Interviewer: The target is a bacterial ArsR family transcriptional regulator: MDQVEVFKALSNKTRLMILQWLKEPELHFPPQDRDMKEVGVCVGQIHCKAQLTQSTISEYLSILQRSGLIESTRIGQWTYYKRNEAACLEFKQLIETSI

The starting nanobody, numbered sequentially along its chain, is: QVQLVESGGALVQPGGSLRLSCAASGFTSSIDIVRWYRQAPGKEREWVAAIKWDGSRSTYEDSVKGRFTISRDDARNTVYLQMNSLKPEDTAVYYCAATLKRDRDRPPGKADKEHWGQGTQVTVSS

The predicted pose of the binder on its target:
């Protein structure tokens, strides 16, 4: 885990909110064709909920993905994002023991 | 085998309030999440609010936050949608739907099926 990249990724209100939505996606998004926990939430749903431009949301998702906090899965023409639970657990443990 | 029945829809004046009910029957212990949706004439159905069946968590679409409250009555297996400060834009058929705890027959990677009620009409007008 690159700790500085993780803190940079979370130093934005919307990026922090996206991570929180993906923690319990079934409570924050209506159903889609693919399971939200196993596959992830469709980019279109994240874009719609955030109410920001498509280019801004794509940039934010890229930042979160490069930090390791979220993962993408592509099925056909659709991209889905979910939390990397191992990375999120590692970050939580860092905070508890080191900060 | 979960069945949902909505009730409480009515004609109400702007600024008024209504409480909708979504009564669940059958294998209600298998319910995971209940959601309210609405569909205005000529528009697509939209999500409004969600609640975990155990009542622990609830969420709202931004346009209804602060005006609508979703809640559950464990004793009656019923989910409520309290709607305050109603506007003409809230006029719609309101539906409740349930997602069940993991369906054993669900294909890997596919979403669980929702179980729908038949809807209740809410009309906000003078």
């Amino acid at each position: 885990m690159d700790q500085v990249e993780v803190f940079k990724a979370l130093s934005n209100k919307t990026r922090l909110m996206i991570l929180q939505w993906l923690k319990e996606p079934e409570l924050h998004f209506p159903p889609q064709d693919r399971d939200m926990k196993e596959v992830g939430v469709c980019v279109g749903q994240i874009h719609c909920k955030a109410q920001l431009t498509q280019s801004t949301i794509s940039e934010y998702l890229s930042i979160l993905q490069r930090s390791g906090l979220i993962e993408s899965t592509r099925i056909g023409q659709w991209t889905y994002y979910k939390r990397n639970e191992a990375a999120c657990l590692e970050f939580k443990q860092l905070i508890e023991t080191s900060i | 085998q979960v069945q949902l029945v909505e009730s409480g829809g009515a004609l109400v004046q702007p600024g008024g309030s209504l409480r909708l009910s979504c009564a669940a029957s059958g294998f209600t212990s298998s319910i995971d999440i209940v959601r309210w949706y609405r569909q205005a004439p000529g528009k697509e159905r939209e999500w409004v609010a969600a609640i975990k069946w155990d009542g622990s968590r609830s969420t709202y679409e931004d346009s209804v936050k602060g005006r609508f409250t979703i809640s559950r009555d464990d004793a009656r297996n019923t989910v409520y949608l309290q709607m305050n400060s109603l506007k003409p834009e809230d006029t719609a058929v309101y539906y409740c739907a349930a997602t069940l705890k993991r369906d054993r027959d669900r294909p890997p990677g596919k979403a669980d099926k929702e179980h729908w009620g038949q809807g209740t009409q809410v009309t906000v007008s003078s």

Designer: All structures and binding outcomes here are computed predictions, not laboratory measurements.

Interviewer: The first step changes alanine 111 to histidine, in the binder's CDR3 loop. What happens?

Designer: It is predicted to be deleterious. Ala111 makes a backbone-to-backbone hydrogen bond with the target's Asp33. With histidine, the nanobody cannot be placed reliably, so there are no new contacts to interpret. The starting design remains the baseline.

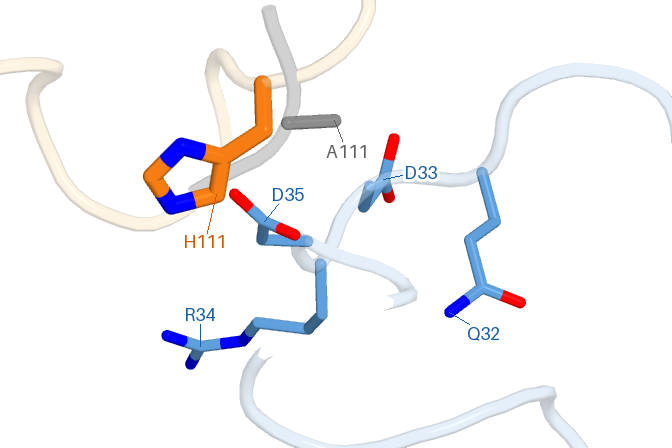
Alanine 111 to histidine, with the old side chain gray, the new one orange and target residues Gln32 to Asp35 blue. Here and below, any dashes link polar atoms that lie close in one sampled model; some don't hold up in repeat predictions, and the text doesn't count them.

Interviewer: What about glutamate 114 to threonine, in the same loop?

Designer: That underperforms in silico. Glu114 rests against the target's Pro31, and the threonine variant has no dependable placement. A shorter side chain may support that contact less well.

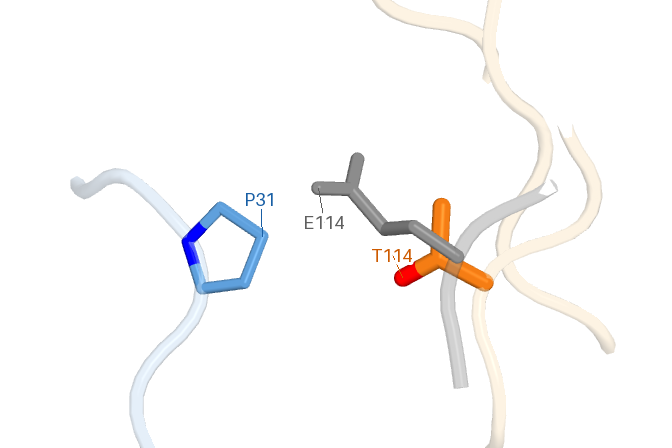
Glutamate 114 to threonine, beside target Pro31.

Interviewer: And arginine 35 to methionine in CDR1, with threonine 59 to leucine in CDR2?

Designer: The predicted effect is strongly negative. Arg35 hydrogen-bonds to the target's backbone at Glu26, and Thr59 does so at Leu27. Neither hydrophobic replacement can donate such a bond, but the new complex is uncertain and I cannot divide the blame.

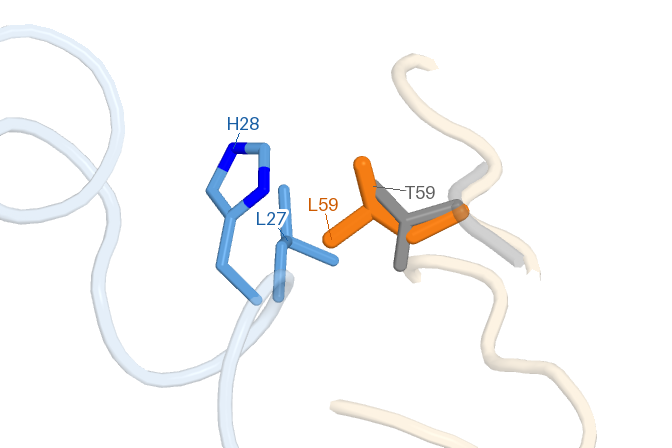
Threonine 59 to leucine, overlaid on the earlier pose near target Leu27 and His28.

Interviewer: How does threonine 59 to histidine fare alongside alanine 111 to aspartate?

Designer: The pair is computed to be highly unfavorable. The original residues bond to the target's backbone at Leu27 and Asp33, while the variant finds no convincing arrangement. Aspartate might be repelled by the target's Asp33 and Asp35, though either change could be responsible.

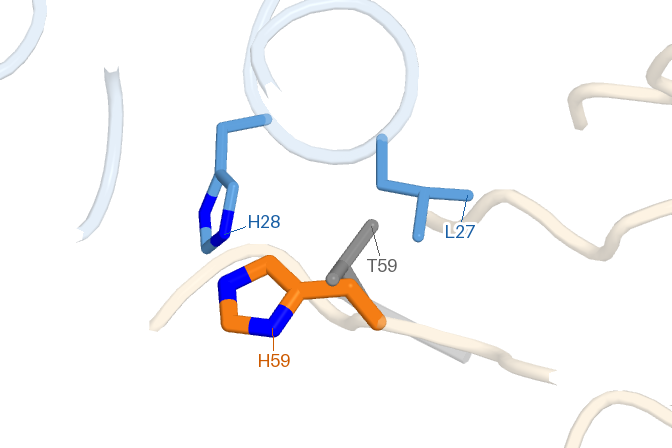
Threonine 59 to histidine, near target Leu27 and His28.

Interviewer: What does alanine 111 to glycine do?

Designer: It is predicted to be beneficial and becomes the baseline. The backbone bond to target Asp33 persists, and the binder's Tyr37 gains contact with target Pro30, although binder Asp112 now sits near the similarly charged target Glu26. Glycine allows backbone angles that other residues resist, which may help the loop lie against the target.

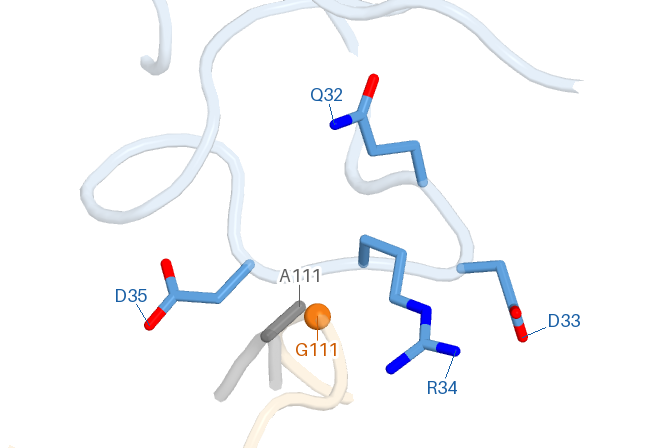
Alanine 111 to glycine, alongside target Gln32 to Asp35.

Interviewer: And next door, aspartate 112 to proline?

Designer: This outperforms the baseline in silico and is carried forward. Asp112 leans on the target's Pro31 but brings negative charge close to its Glu26. Proline only grazes both, and the binder's framework Trp47 picks up contact with target Pro30. Relief of repulsion is a plausible reason, perhaps helped by a stiffer loop.

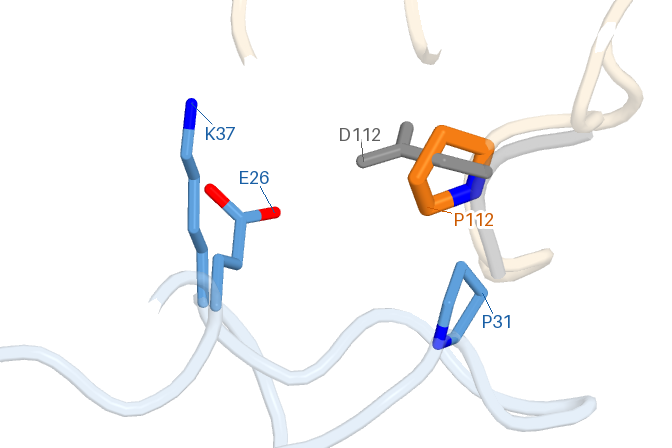
Aspartate 112 to proline, with target Glu26, Pro31 and Lys37.

Interviewer: What comes of arginine 35 to isoleucine?

Designer: It is far inferior by the score. Arg35 both bonds to the backbone of target Glu26 and lies against target Pro31. Isoleucine lacks its reach and hydrogen-bond donors, which may be why no trustworthy pose emerges.

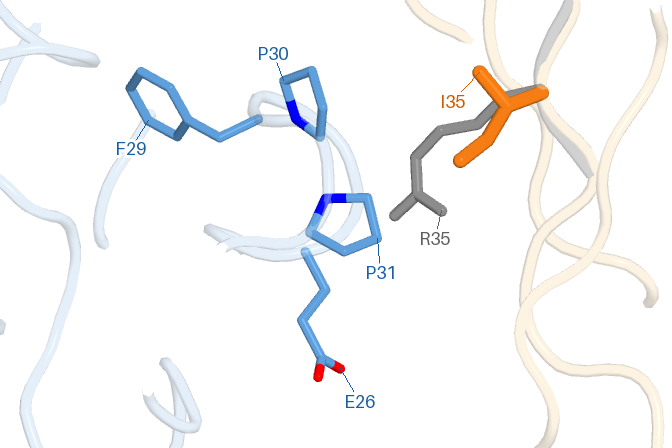
Arginine 35 to isoleucine, overlaid on the earlier pose near target Glu26 and Phe29 to Pro31.

Interviewer: Take arginine 35 to serine together with glycine 111 to lysine.

Designer: That is predicted to be strongly deleterious. Ser35 keeps no lasting hold on the target, and Lys111 touches target Asp33 without glycine's backbone bond. The binder's Lys110 also loses its salt bridge to that aspartate. Extra packing around target Leu27 and Pro31 apparently cannot make up for these polar losses.

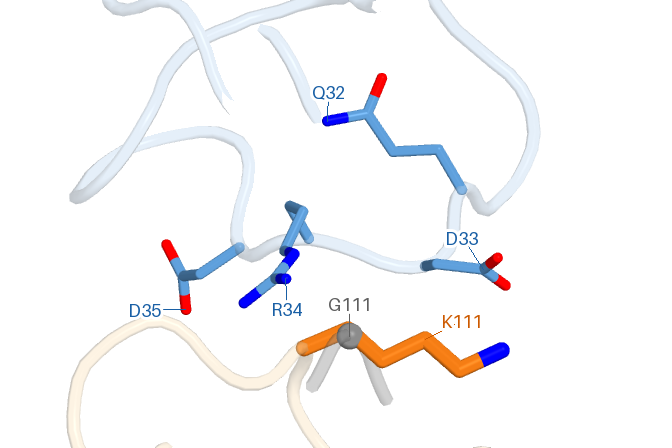
Glycine 111 to lysine, beside target Gln32 to Asp35.

Interviewer: And glycine 111 to leucine on its own?

Designer: The predicted effect is sharply negative. Glycine pairs with the backbone of target Asp33, whereas the leucine variant's position is unresolved. I suspect the loop needs glycine's flexibility here.

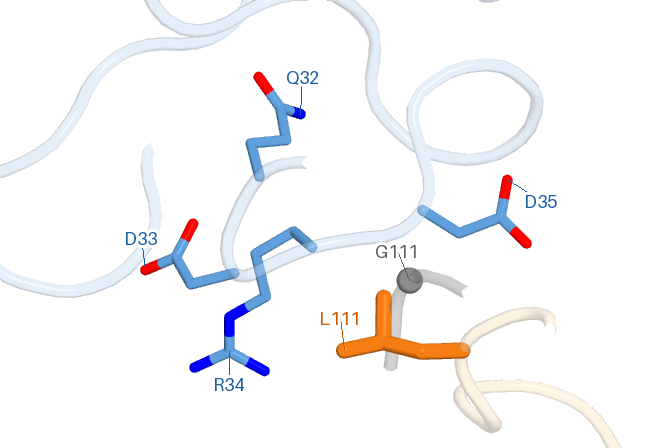
Glycine 111 to leucine, near target Gln32 to Asp35.

Interviewer: Earlier in CDR3, what about threonine 99 to isoleucine?

Designer: It underperforms by a wide margin in silico. A faint contact with target Pro31 gives way to one with target Glu26. The binder's Ile33 gains packing with target Leu27, and its Arg106 a salt bridge with target Asp35, so the contacts don't explain the decline.

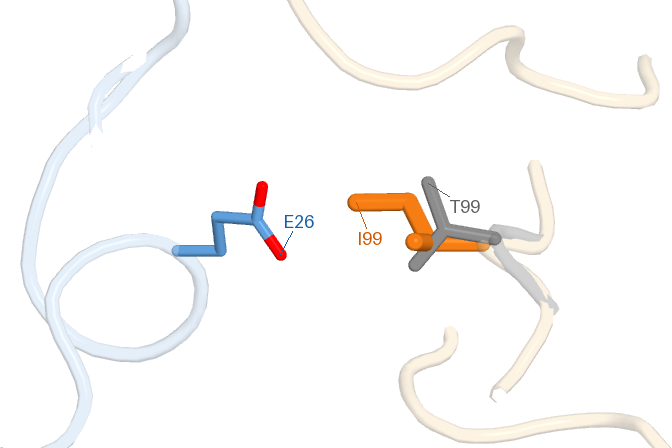
Threonine 99 to isoleucine near target Glu26, with the old binder overlaid on the new pose.

Interviewer: How does arginine 35 to lysine compare?

Designer: It is computed to be very unfavorable. Lysine keeps the charge and bonds to the target's backbone at both Glu26 and Phe29. However, it gives up arginine's packing against target Pro31, and binder Trp47 loses target Pro30. This suggests that arginine's length and flat tip matter beyond its charge.

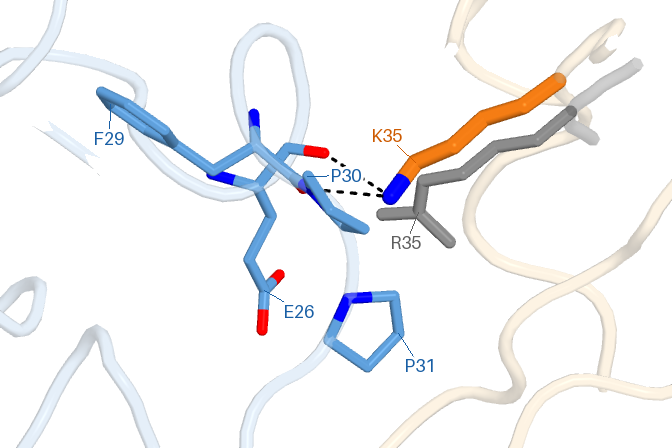
Arginine 35 to lysine, with target Glu26 and Phe29 to Pro31.

Interviewer: What is the result of glycine 111 to tyrosine?

Designer: Tyrosine is inferior by the score. It keeps the backbone bond to target Asp33, hydrogen-bonds to target Glu26 and lies against target Pro31 and Asp35. The binder's Arg102 gains salt bridges too. Those additions don't account for the outcome; a cost in loop conformation may outweigh them.

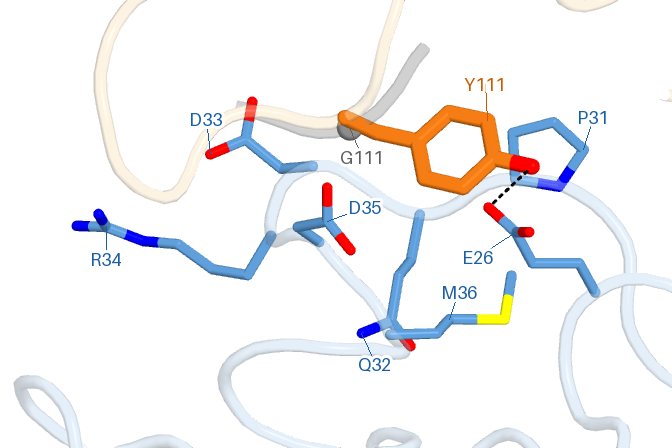
Glycine 111 to tyrosine, among target Glu26 and Pro31 to Met36.

Interviewer: And arginine 35 to isoleucine combined with glycine 109 to asparagine, in CDR3?

Designer: Together they are predicted to be severely deleterious. Ile35 has no consistent target contact, and Asn109 merely skims the target where glycine bonds to its Asp35 backbone. The salt bridge from binder Lys110 to target Asp33 also goes, despite new packing elsewhere. Ile35 alone is already very costly, so asparagine's share is unclear.

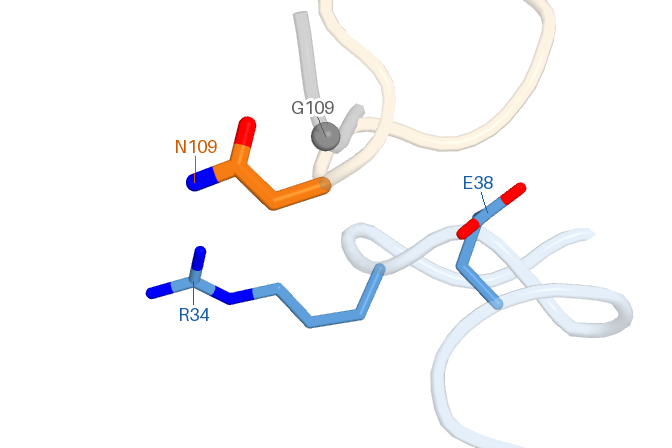
Glycine 109 to asparagine, near target Arg34 and Glu38.

Interviewer: What about lysine 52 to arginine in CDR2, with lysine 110 to isoleucine in CDR3?

Designer: The predicted effect is positive, and both enter the baseline. Lys52 only brushes target Leu27, while arginine settles against it and forms salt bridges with target Glu24 and Glu26. Ile110 surrenders the salt bridge to target Asp33 and makes little contact. Elsewhere, the binder's Ala50, Arg106 and Gly109 gain contacts with target Leu27, Asp35 and Glu38, respectively. Arginine seems well suited to the two glutamates, but this step isolates neither change.

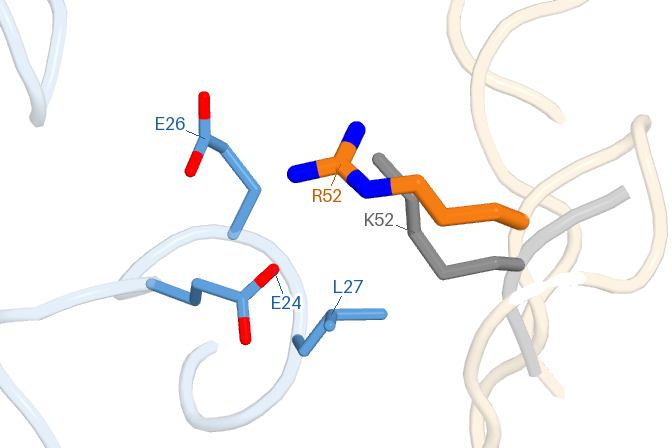
Lysine 52 to arginine, with target Glu24, Glu26 and Leu27.

Interviewer: Consider threonine 59 to tryptophan plus glycine 111 to glutamine.

Designer: The combination greatly underperforms in silico. Thr59 fits against the target's Leu27 and His28 while bonding to the Leu27 backbone, and Gly111 pairs with target Asp33. The variant's placement is too uncertain to read, so crowding by tryptophan and lost flexibility are only possibilities.

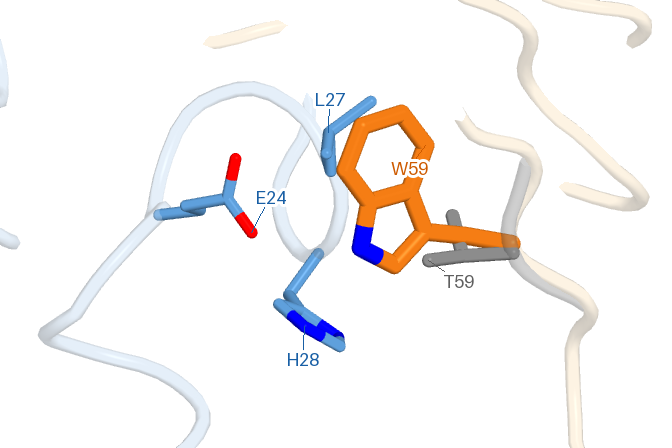
Threonine 59 to tryptophan, overlaid on the earlier pose near target Glu24, Leu27 and His28.

Interviewer: And isoleucine 110 to arginine with glycine 111 to lysine?

Designer: That is far inferior by the score. Position 110 stays loosely engaged, while Lys111 keeps the backbone bond and adds contact with target Gln32 and Asp33. Farther away, target Leu27 loses both its packing with binder Ala50 and its hydrogen bond from binder Thr59. The altered CDR3 may therefore disturb how CDR2 sits.

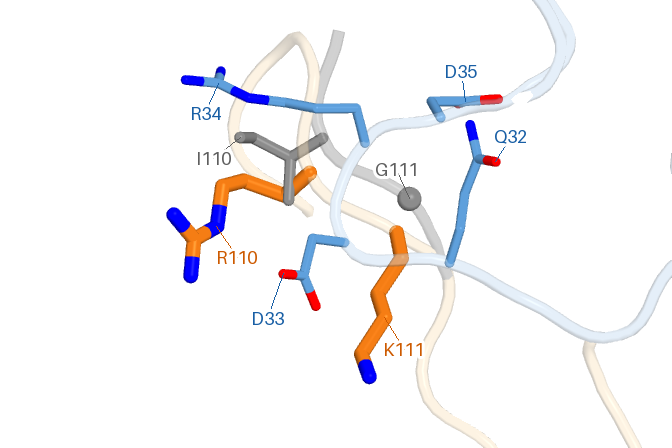
Glycine 111 to lysine and isoleucine 110 to arginine, beside target Gln32 to Asp35.

Interviewer: What does glutamate 114 to aspartate do?

Designer: It is computed to be unfavorable. Both residues carry the same charge and meet target Pro31, so the contacts offer no clear explanation. Taken with threonine's result, it hints that glutamate's length is useful.

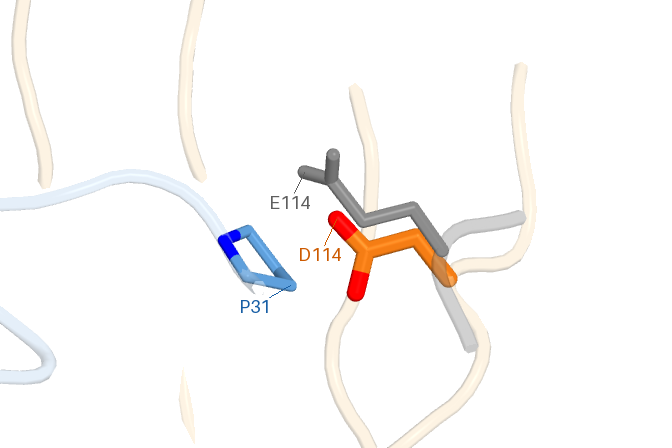
Glutamate 114 to aspartate, beside target Pro31.

Interviewer: How about arginine 35 to phenylalanine?

Designer: The predicted effect is large and negative. An aromatic ring could in principle stack on target Pro31, but it cannot replace arginine's hydrogen bond to the target's Glu26 backbone. No reliable complex emerges.

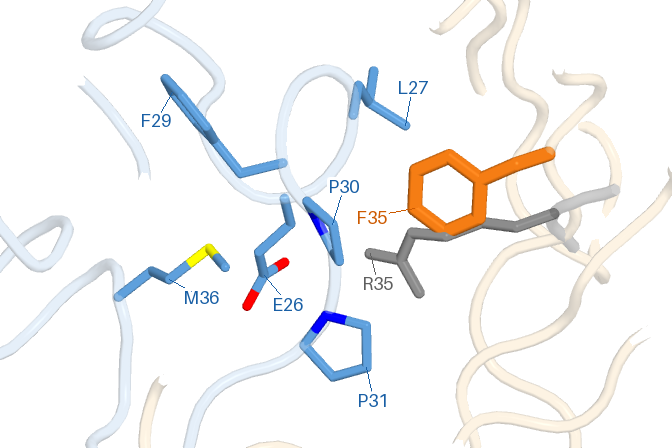
Arginine 35 to phenylalanine, among target residues including Glu26, Phe29 and Pro31.

Interviewer: And threonine 99 to isoleucine on the current baseline?

Designer: Again it is predicted to be deleterious, though less severely. Isoleucine presses against target Pro31, which threonine hardly reaches. Binder Arg35 loses that proline contact while gaining a bond to the target's Phe29 backbone, and binder Ala50 loses target Leu27. The added bulk may unsettle neighboring residues in both backgrounds.

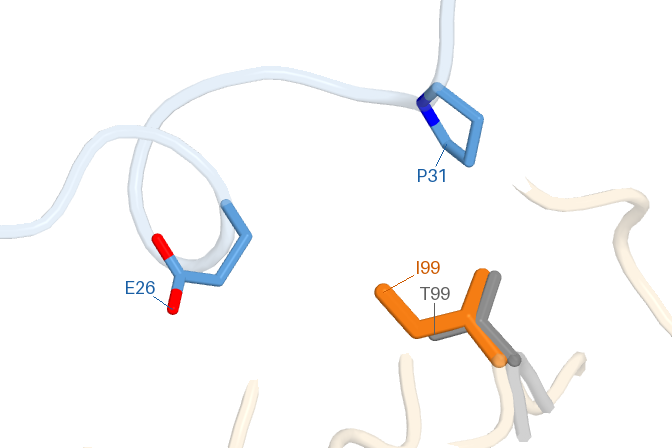
Threonine 99 to isoleucine, with target Glu26 and Pro31.

Interviewer: Which design is best overall?

Designer: The one carrying alanine 111 to glycine, aspartate 112 to proline, lysine 52 to arginine and lysine 110 to isoleucine. It is far superior to the start by the score, and its interface is predicted with confidence.

Its sequence is: QVQLVESGGALVQPGGSLRLSCAASGFTSSIDIVRWYRQAPGKEREWVAAIRWDGSRSTYEDSVKGRFTISRDDARNTVYLQMNSLKPEDTAVYYCAATLKRDRDRPPGIGPKEHWGQGTQVTVSS

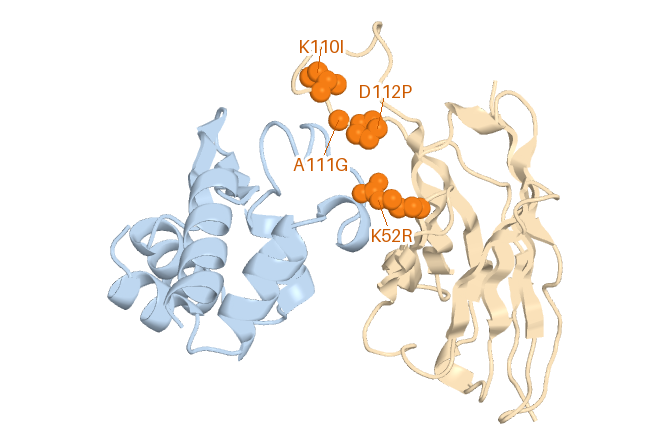
The final complex, with the target pale blue, the binder pale orange and side chains that differ from the start as orange spheres.

Interviewer: What does this target want from a binder?

Designer: The predictions favor hydrogen bonds to its backbone, made by the side chains of binder Arg35 and Thr59 and the backbones of Gly109 and Gly111. The evidence is firmest for arginine at 35, where even lysine falls far short, and glycine at 111. Thr59 and Gly109 are replaced only in paired changes, so their importance is less certain.

They also favor well-placed positive charge. Binder Arg52 and Arg57 face the target's Glu24 and Glu26 patch, while Arg102 and Arg106 face its Asp35 and Glu38 patch. Packing completes the modelled interface, with binder Ile33, Ala50, Tyr37 and Glu114 against target Glu26, Leu27, Pro30 and Pro31, respectively.

On the binder, the predictions prefer proline to aspartate at 112, and argue against isoleucine at 99, a shorter residue at 114 and every side chain tried at 111. Extra contacts or positive charges alone are not enough to improve predicted binding.